# An antibody Fv against an acyl carrier protein

The target is an acyl carrier protein from Alphaproteobacteria.

Target sequence: MTDGEALYNITSIVRDQLDDEAIVLDMDTVATSVEGWDSLSHVRIMIAVEEEFGVKFRTSEIAGLKNVGDLVRLVKNRD

Starting Fv, numbered sequentially along its heavy (HC) and light (LC) chains: VH: QVQLQESGGDLVKPGGSLRLSCAASGFNVIYIAMNWVRQAPGKGLEWLSSIGGRLGKINYADSVKGRFTISRDNAKNSLYLQMNSLRAEDTAVYYCAREGIDPSYPGAFAYWGQGTLVTVSS VL: QSALTQPPSASGSPGQSVTISCTGTSSMGKYMGLVSWYQQHPGKAPKLMIYEATKRPSGVPDRFSGSKSGNTASLTVSGLQAEDEADYFCSSLAGRHIVVFGGGTKLTVL

Modelled complex:
Amino acid sequence: MTDGEALYNITSIVRDQLDDEAIVLDMDTVATSVEGWDSLSHVRIMIAVEEEFGVKFRTSEIAGLKNVGDLVRLVKNRD
Amino acid sequence: QVQLQESGGDLVKPGGSLRLSCAASGFNVIYIAMNWVRQAPGKGLEWLSSIGGRLGKINYADSVKGRFTISRDNAKNSLYLQMNSLRAEDTAVYYCAREGIDPSYPGAFAYWGQGTLVTVSS
Amino acid sequence: QSALTQPPSASGSPGQSVTISCTGTSSMGKYMGLVSWYQQHPGKAPKLMIYEATKRPSGVPDRFSGSKSGNTASLTVSGLQAEDEADYFCSSLAGRHIVVFGGGTKLTVL
């Protein structure tokens, strides 16, 4: 799975969770710059990412995320 | 290199059924949403359906909801459209299509097959 | 009725510029920033010419340009050539996972 494929799927998840199909993400996007991405929706987004990619994140890994690119790297580094 | 090839278009009678196939190469259909789009002779383009993601999320246009079923076979890297209760207005060239992903742009179909003709006539 | 409206035809002489409009209903909103344009010659599959309202894929000549103002996206073809004679379609999202196309514009090069 490439960076582009991971980003494509993360973007689709964020659109679904925030009910905003116009959202476009890149590797440098920070959550606070995205309308509707707050502490509550962040939890929903992480759960949906875990389900889509078949992964489980540690609390420390979630706390260390700074941008979408970090999340892409986190899902790709599983096995 | 990304390639898409449709097959299964045929002449069928109203009320009949037909299954279209789309063979994909150069990517894995599990990672990127696949779409069906049709074009009636001399008419415009109409998006019909999509399936995407590892969990296979499905969407339909209202015009085909309940009559058409999209599916995929991940082992064969193939997309399908099962069309039931066919009507004369379903006569069209049917395309499979895929979005560009580097970067991701929703609704922008960078890749198309050559199409397969379905004719629904008595 | 489609959520995207295009004129049915447009024309221009070789070397001139032609602009084709794509106007969304008020419900289109942010989706007008995601408009794509396709060129289609007879008997061929559509070819993506513009995405994200203004961007060109690699290999598309820079005489094709896109713009957006309010609820209207536009495709401008400058330096018209005979091969530009084709049908042109706009498309975008029209809701959750829903894609719509405009009705198409037949461009004739006089």

Every structure and binding effect here is computed, not measured.

## The acidic patches

The first trial combines HC A33->Y, HC R54->I and LC R96->L. HC A33 and HC R54 hydrogen-bond to target Y8 and E51/E52, respectively; LC R96 salt-bridges target D16 and D19. The predicted call is essentially unchanged binding. All three new side chains pack against the target, perhaps offsetting the lost polar bonds.

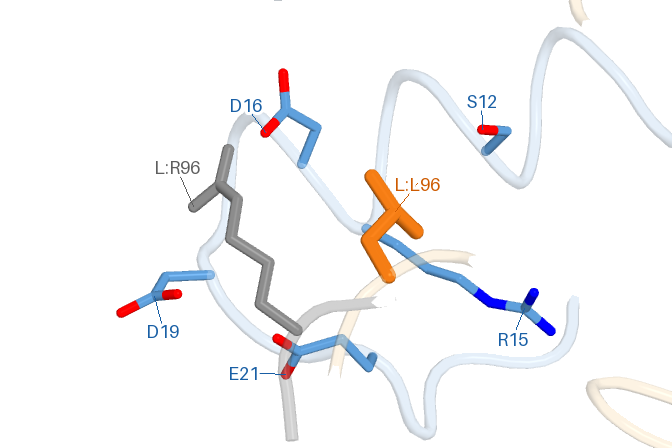
LC R96->L near target R15, D16 and E21, with the old side chain gray, the new orange and the target blue. The close-ups each come from a single predicted structure, whose polar contacts are dashed; the text follows the consensus of the predictions, so the two can differ.

Next come HC E99->P and LC K30->L, replacing a hydrogen bond to target Y8 and a salt bridge to target D20. With both in place, the model falls far below the starting design. No reliable pose emerges; either lost bond, or proline's backbone constraint, could be responsible.

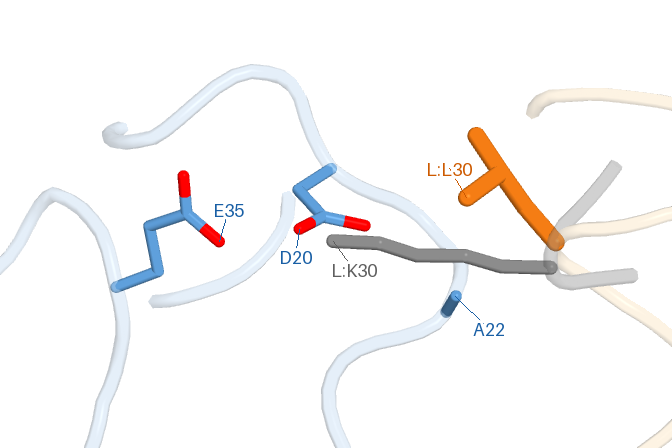
LC K30->L near target D20 and A22.

Of the residues replaced in HC N28->T, HC G52->F and HC K57->R, only the lysine has a steady contact, a salt bridge to target D16. Predicted binding is stronger, and all three substitutions carry forward. HC R57 pairs with target E52 instead, while LC R96 and LC H97 bond to target S12. The other two make no steady contact, so credit is uncertain.

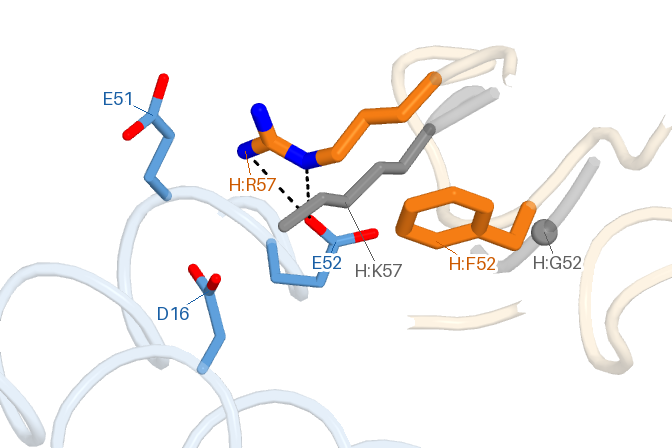
HC K57->R and HC G52->F, with target D16, E51 and E52.

HC P106->R and LC L34->F replace residues resting on target R15 and A22, respectively. The predicted direction for binding is upward, and both are kept. HC R106 hydrogen-bonds to the backbone of target E21 and A22, which probably outweighs its nearness to the positive R15. LC F34 packs against both E21 and A22.

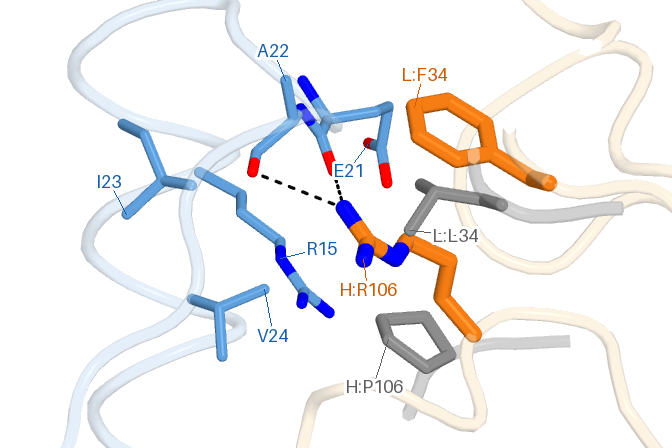
HC P106->R and LC L34->F beside target R15, E21 and A22.

## Around the target's first helix

HC F27->Q and HC G100->L alter a residue with no steady target contact and one grazing target Y8. We'd expect much weaker binding than for the best design so far. HC Q27 gains a hydrogen bond to target E5, so the cause may be internal, such as disturbed loop packing.

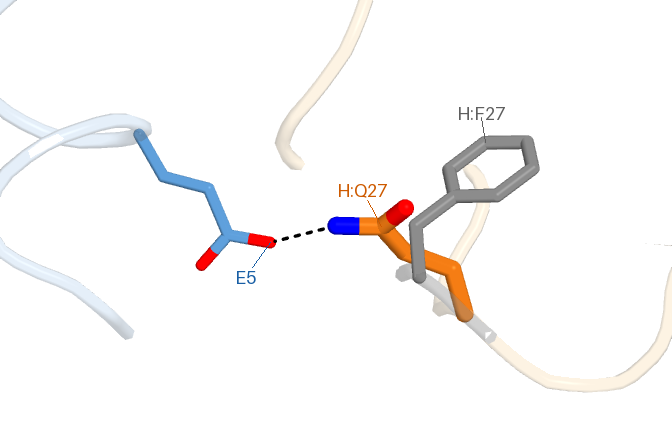
HC F27->Q with target E5.

HC I101->S comes with HC P103->I. The isoleucine covers target G4, E5 and Y8; the proline touches target T11 and bonds through its backbone to R15. The computed verdict is severe impairment. HC I103 packs broadly but loses that bond, and HC S101 hardly reaches Y8, probably leaving the helix face poorly covered.

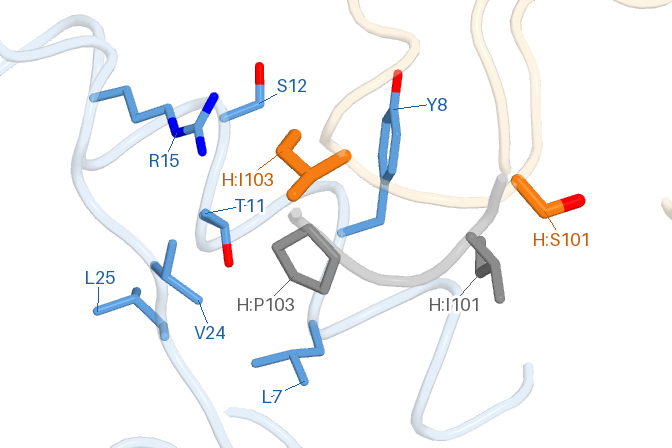
HC P103->I and HC I101->S along target Y8, T11, S12 and R15.

HC Y31->K and HC R54->Y remove a ring lying on target M1 and E5 and an arginine bonded to the target's E51/E52 backbone. The predicted call is greatly reduced binding. HC K31 keeps only its backbone bond to target N9, and HC Y54 merely packs on E52. Weakening both sites together may be the problem.

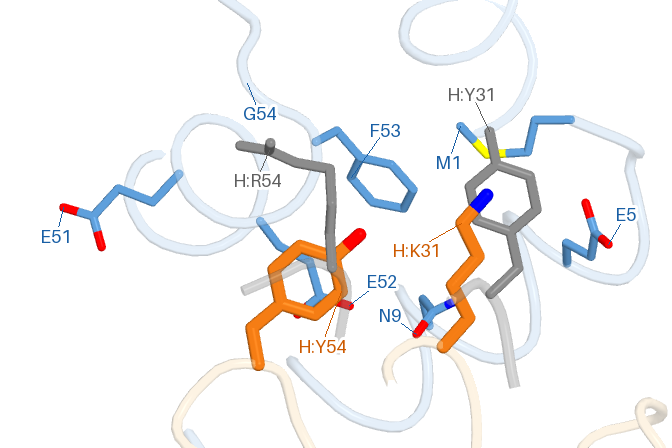
HC Y31->K and HC R54->Y near target M1, E5, N9 and E52.

HC A33->W and HC R106->K change residues bonded to target Y8 and the target's E21/A22 backbone, respectively. So modified, the binder is predicted to roughly match the best design so far. HC W33 adds Y8 packing and a bond to target S12, while HC K106 trades its backbone bonds for an E21 salt bridge, plausibly a fair exchange.

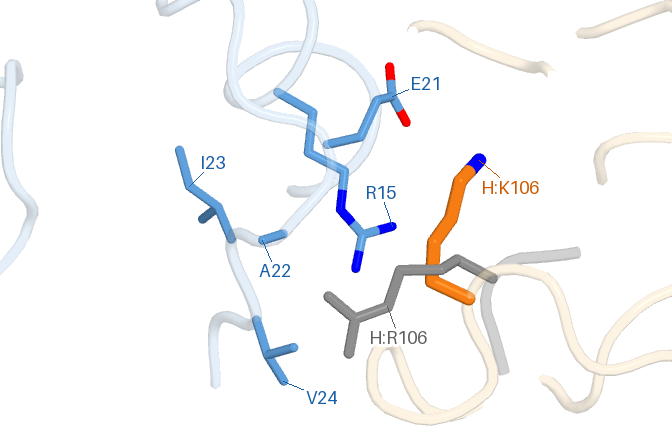
HC R106->K beside target R15, E21 and A22.

The next trial joins HC A33->V, HC P103->T and LC R96->N. The old residues engage target Y8, T11/R15 and R15/D16/E21, respectively. Modelled binding is much weaker. Both HC positions keep their backbone bonds, but LC N96 only brushes the target, making its lost grip the likeliest cause.

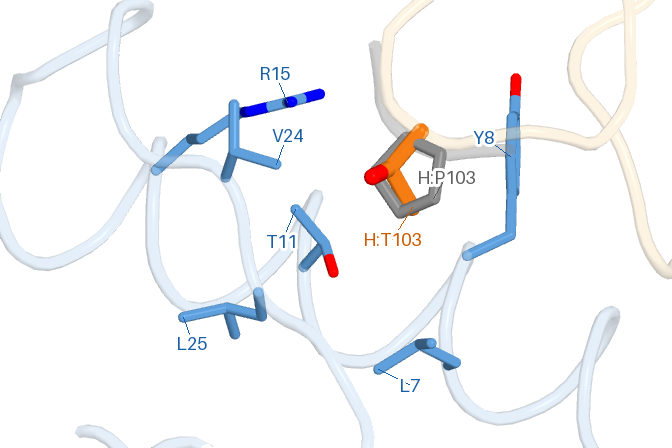
HC P103->T among target L7, T11 and R15.

HC A33->Y returns with LC F34->L, changing the backbone partner of target Y8 and the ring on target E21 and A22. Predicted binding moves neither way appreciably. HC Y33 packs on Y8 and bonds to target S12, perhaps compensating as LC L34 loses E21 and HC R106 loses its backbone bonds.

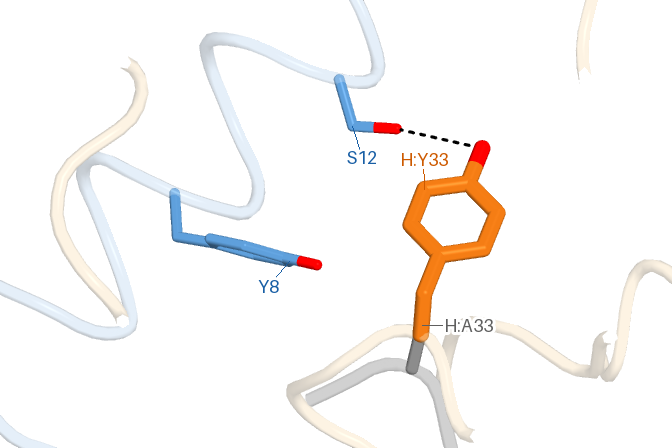
HC A33->Y with target Y8 and S12.

## HC CDR2 and CDR3

HC G100->D and HC G107->N replace two glycines, the first grazing target Y8, the second without steady contact. We'd expect weaker binding than for the best design so far. Neither gains a contact, and HC R106 loses its bond to target A22, suggesting a shifted loop.

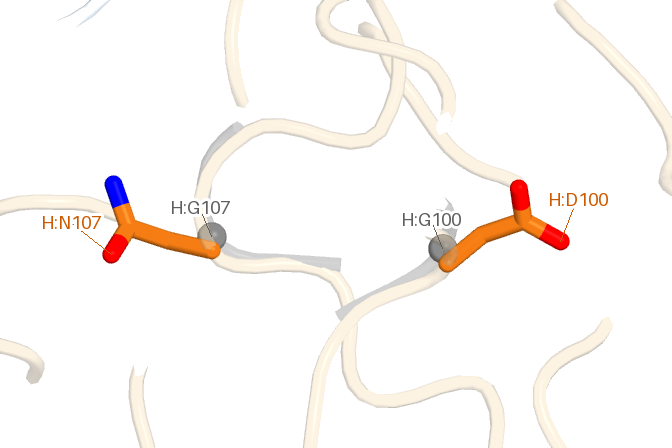
HC G100->D and HC G107->N, with no target residue close enough to draw.

HC A33->T accompanies HC R57->H. The alanine bonds to target Y8, and the arginine, in this model, salt-bridges target D16. The computed verdict is little change. HC T33 adds a hydrogen bond to Y8 and HC H57 makes one to target E52, so a salt bridge here seems dispensable.

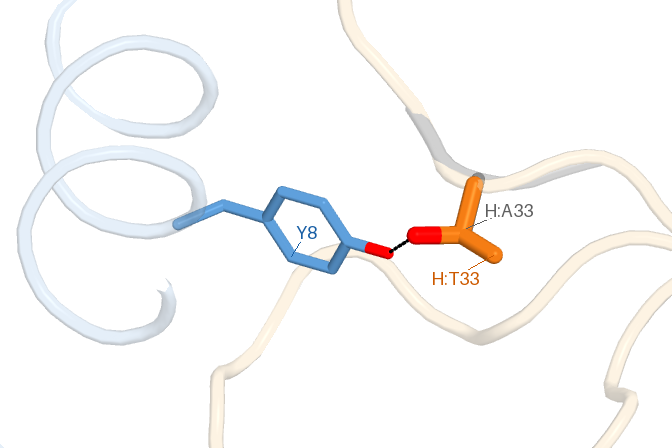
HC A33->T with target Y8.

HC Y105->A and HC R106->P remove a ring without steady target contact and the arginine holding the target's E21/A22 backbone. The predicted call is sharply reduced binding. Proline still touches target R15 but cannot donate hydrogen bonds, and HC P103 loses its contacts too. The tyrosine may also have supported the loop.

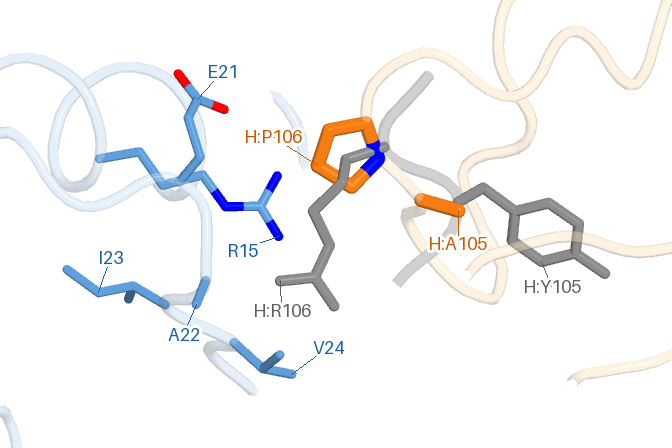
HC R106->P and HC Y105->A near target R15, E21 and A22.

HC R54->Q and HC G100->D change the residues bonding to target E51/E52 and grazing target Y8. With these in place, the model outperforms the best design so far, and both carry forward. HC Q54 keeps the backbone bond to E52 and packs on target F53, while HC L55 gains packing and a backbone bond at E52. HC D100 still only skims Y8, so I suspect a better-seated CDR2, though neither substitution is tested alone.

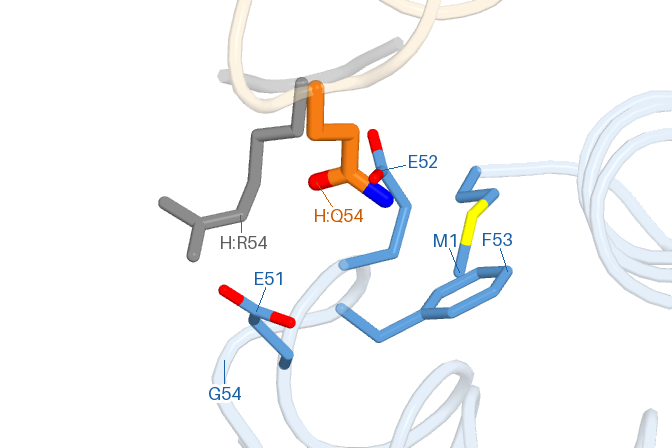
HC R54->Q beside target E51, E52 and F53.

HC Q54->R, HC D100->G and HC R106->P restore three starting residues, replacing contacts with target E52/F53, Y8 (marginal) and R15/E21/A22, respectively. Predicted binding is far weaker. HC L55 lets go of E52, and HC P106 retains only R15. The drop is large where the reverse of the first two changes gave a plain gain, again implicating proline.

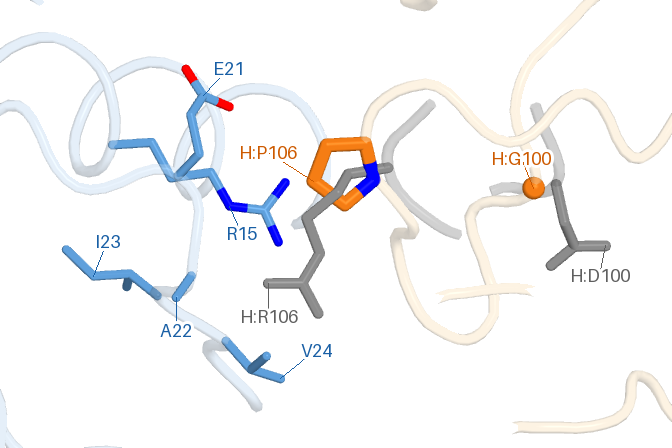
HC R106->P and HC D100->G, with target R15, E21 and A22.

## The loop around target E21

HC Y31->D and LC R96->H replace the ring on target M1 and E5 and the arginine salt-bridging target D16 and E21. Predicted binding stays about level. HC D31 keeps its backbone bond to target N9 but sits near E5's like charge. LC H96 hydrogen-bonds to target S12 and E21 and packs on D16, apparently standing in for arginine.

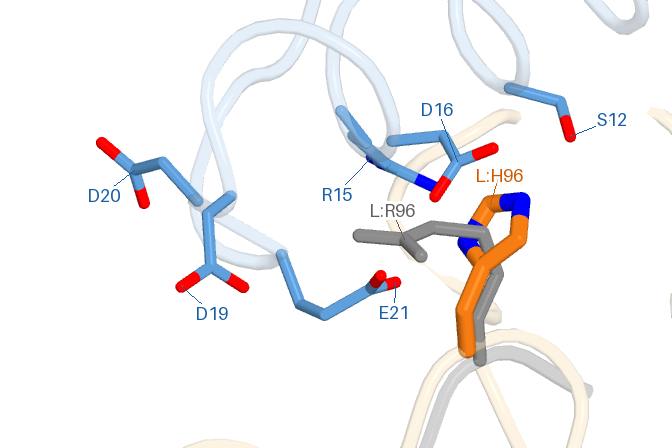
LC R96->H among target S12, D16 and E21.

HC R106->Q and LC F34->Y alter two residues meeting at target E21 and A22. We'd expect weaker binding than for the best design so far. HC Q106 bonds to target R15 and E21 but loses A22, while LC Y34 bonds to the E21/A22 backbone. Those bonds may not compensate for removing a positive charge beside an acidic loop.

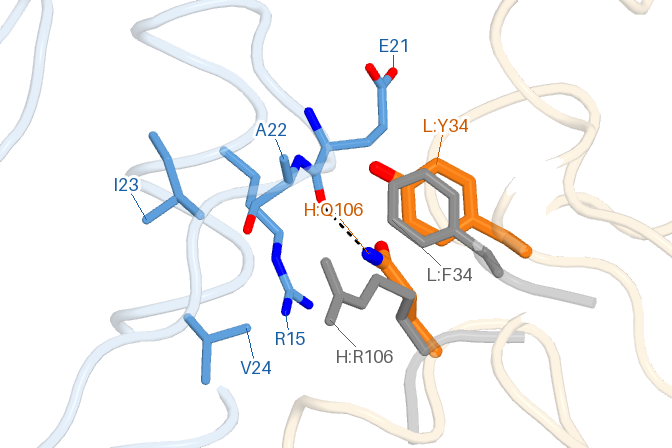
HC R106->Q and LC F34->Y near target R15, E21 and A22.

HC Y31->L and LC R96->T again replace the contacts with target M1/E5 and R15/D16/E21. The computed verdict is severe impairment. HC L31 preserves the tyrosine's contacts, whereas LC T96 bonds to E21 but loses the salt bridges and R15. Like asparagine, threonine is probably too small here.

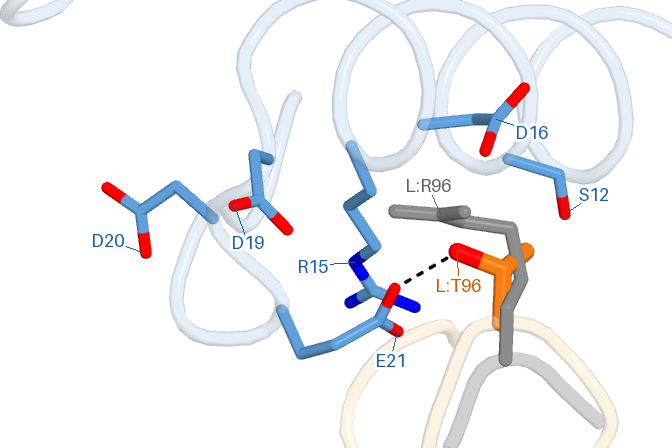
LC R96->T near target D16 and E21.

## What the target wants

The best design overall carries HC N28->T, HC G52->F, HC R54->Q, HC K57->R, HC G100->D, HC P106->R and LC L34->F. It is predicted to bind far better than the start, with a confidently modelled interface.

Its sequence: VH: QVQLQESGGDLVKPGGSLRLSCAASGFTVIYIAMNWVRQAPGKGLEWLSSIFGQLGRINYADSVKGRFTISRDNAKNSLYLQMNSLRAEDTAVYYCAREDIDPSYRGAFAYWGQGTLVTVSS VL: QSALTQPPSASGSPGQSVTISCTGTSSMGKYMGFVSWYQQHPGKAPKLMIYEATKRPSGVPDRFSGSKSGNTASLTVSGLQAEDEADYFCSSLAGRHIVVFGGGTKLTVL

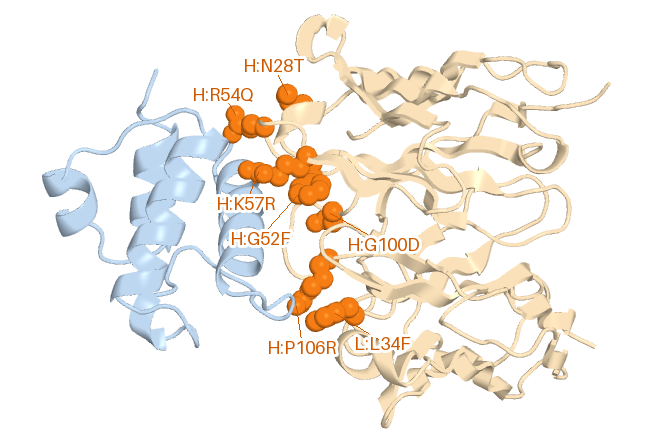
The whole final complex, target pale blue and binder pale orange, with side chains changed from the start as orange spheres.

Because substitutions came in groups, individual preferences are inferences. On the target's first helix, the predictions favor hydrophobic cover from HC I101, a hydrogen bond from HC E99 to Y8, and HC P103 against T11 and R15. HC 33 accepts small or aromatic residues while keeping its backbone bond to Y8.

For the target's acidic loop, they favor a long, positive hydrogen-bond donor at HC 106 and enough reach at LC 96: arginine, though histidine and leucine hold level in their combinations. At target E52 and F53, they favor HC Q54 and HC L55, with backbone bonds and close packing, alongside arginine or histidine at HC 57.

They argue against proline at HC 99 or HC 106, serine at HC 101, small polar residues at LC 96, and casual changes to possible loop supports such as HC F27, HC Y105 and HC G107.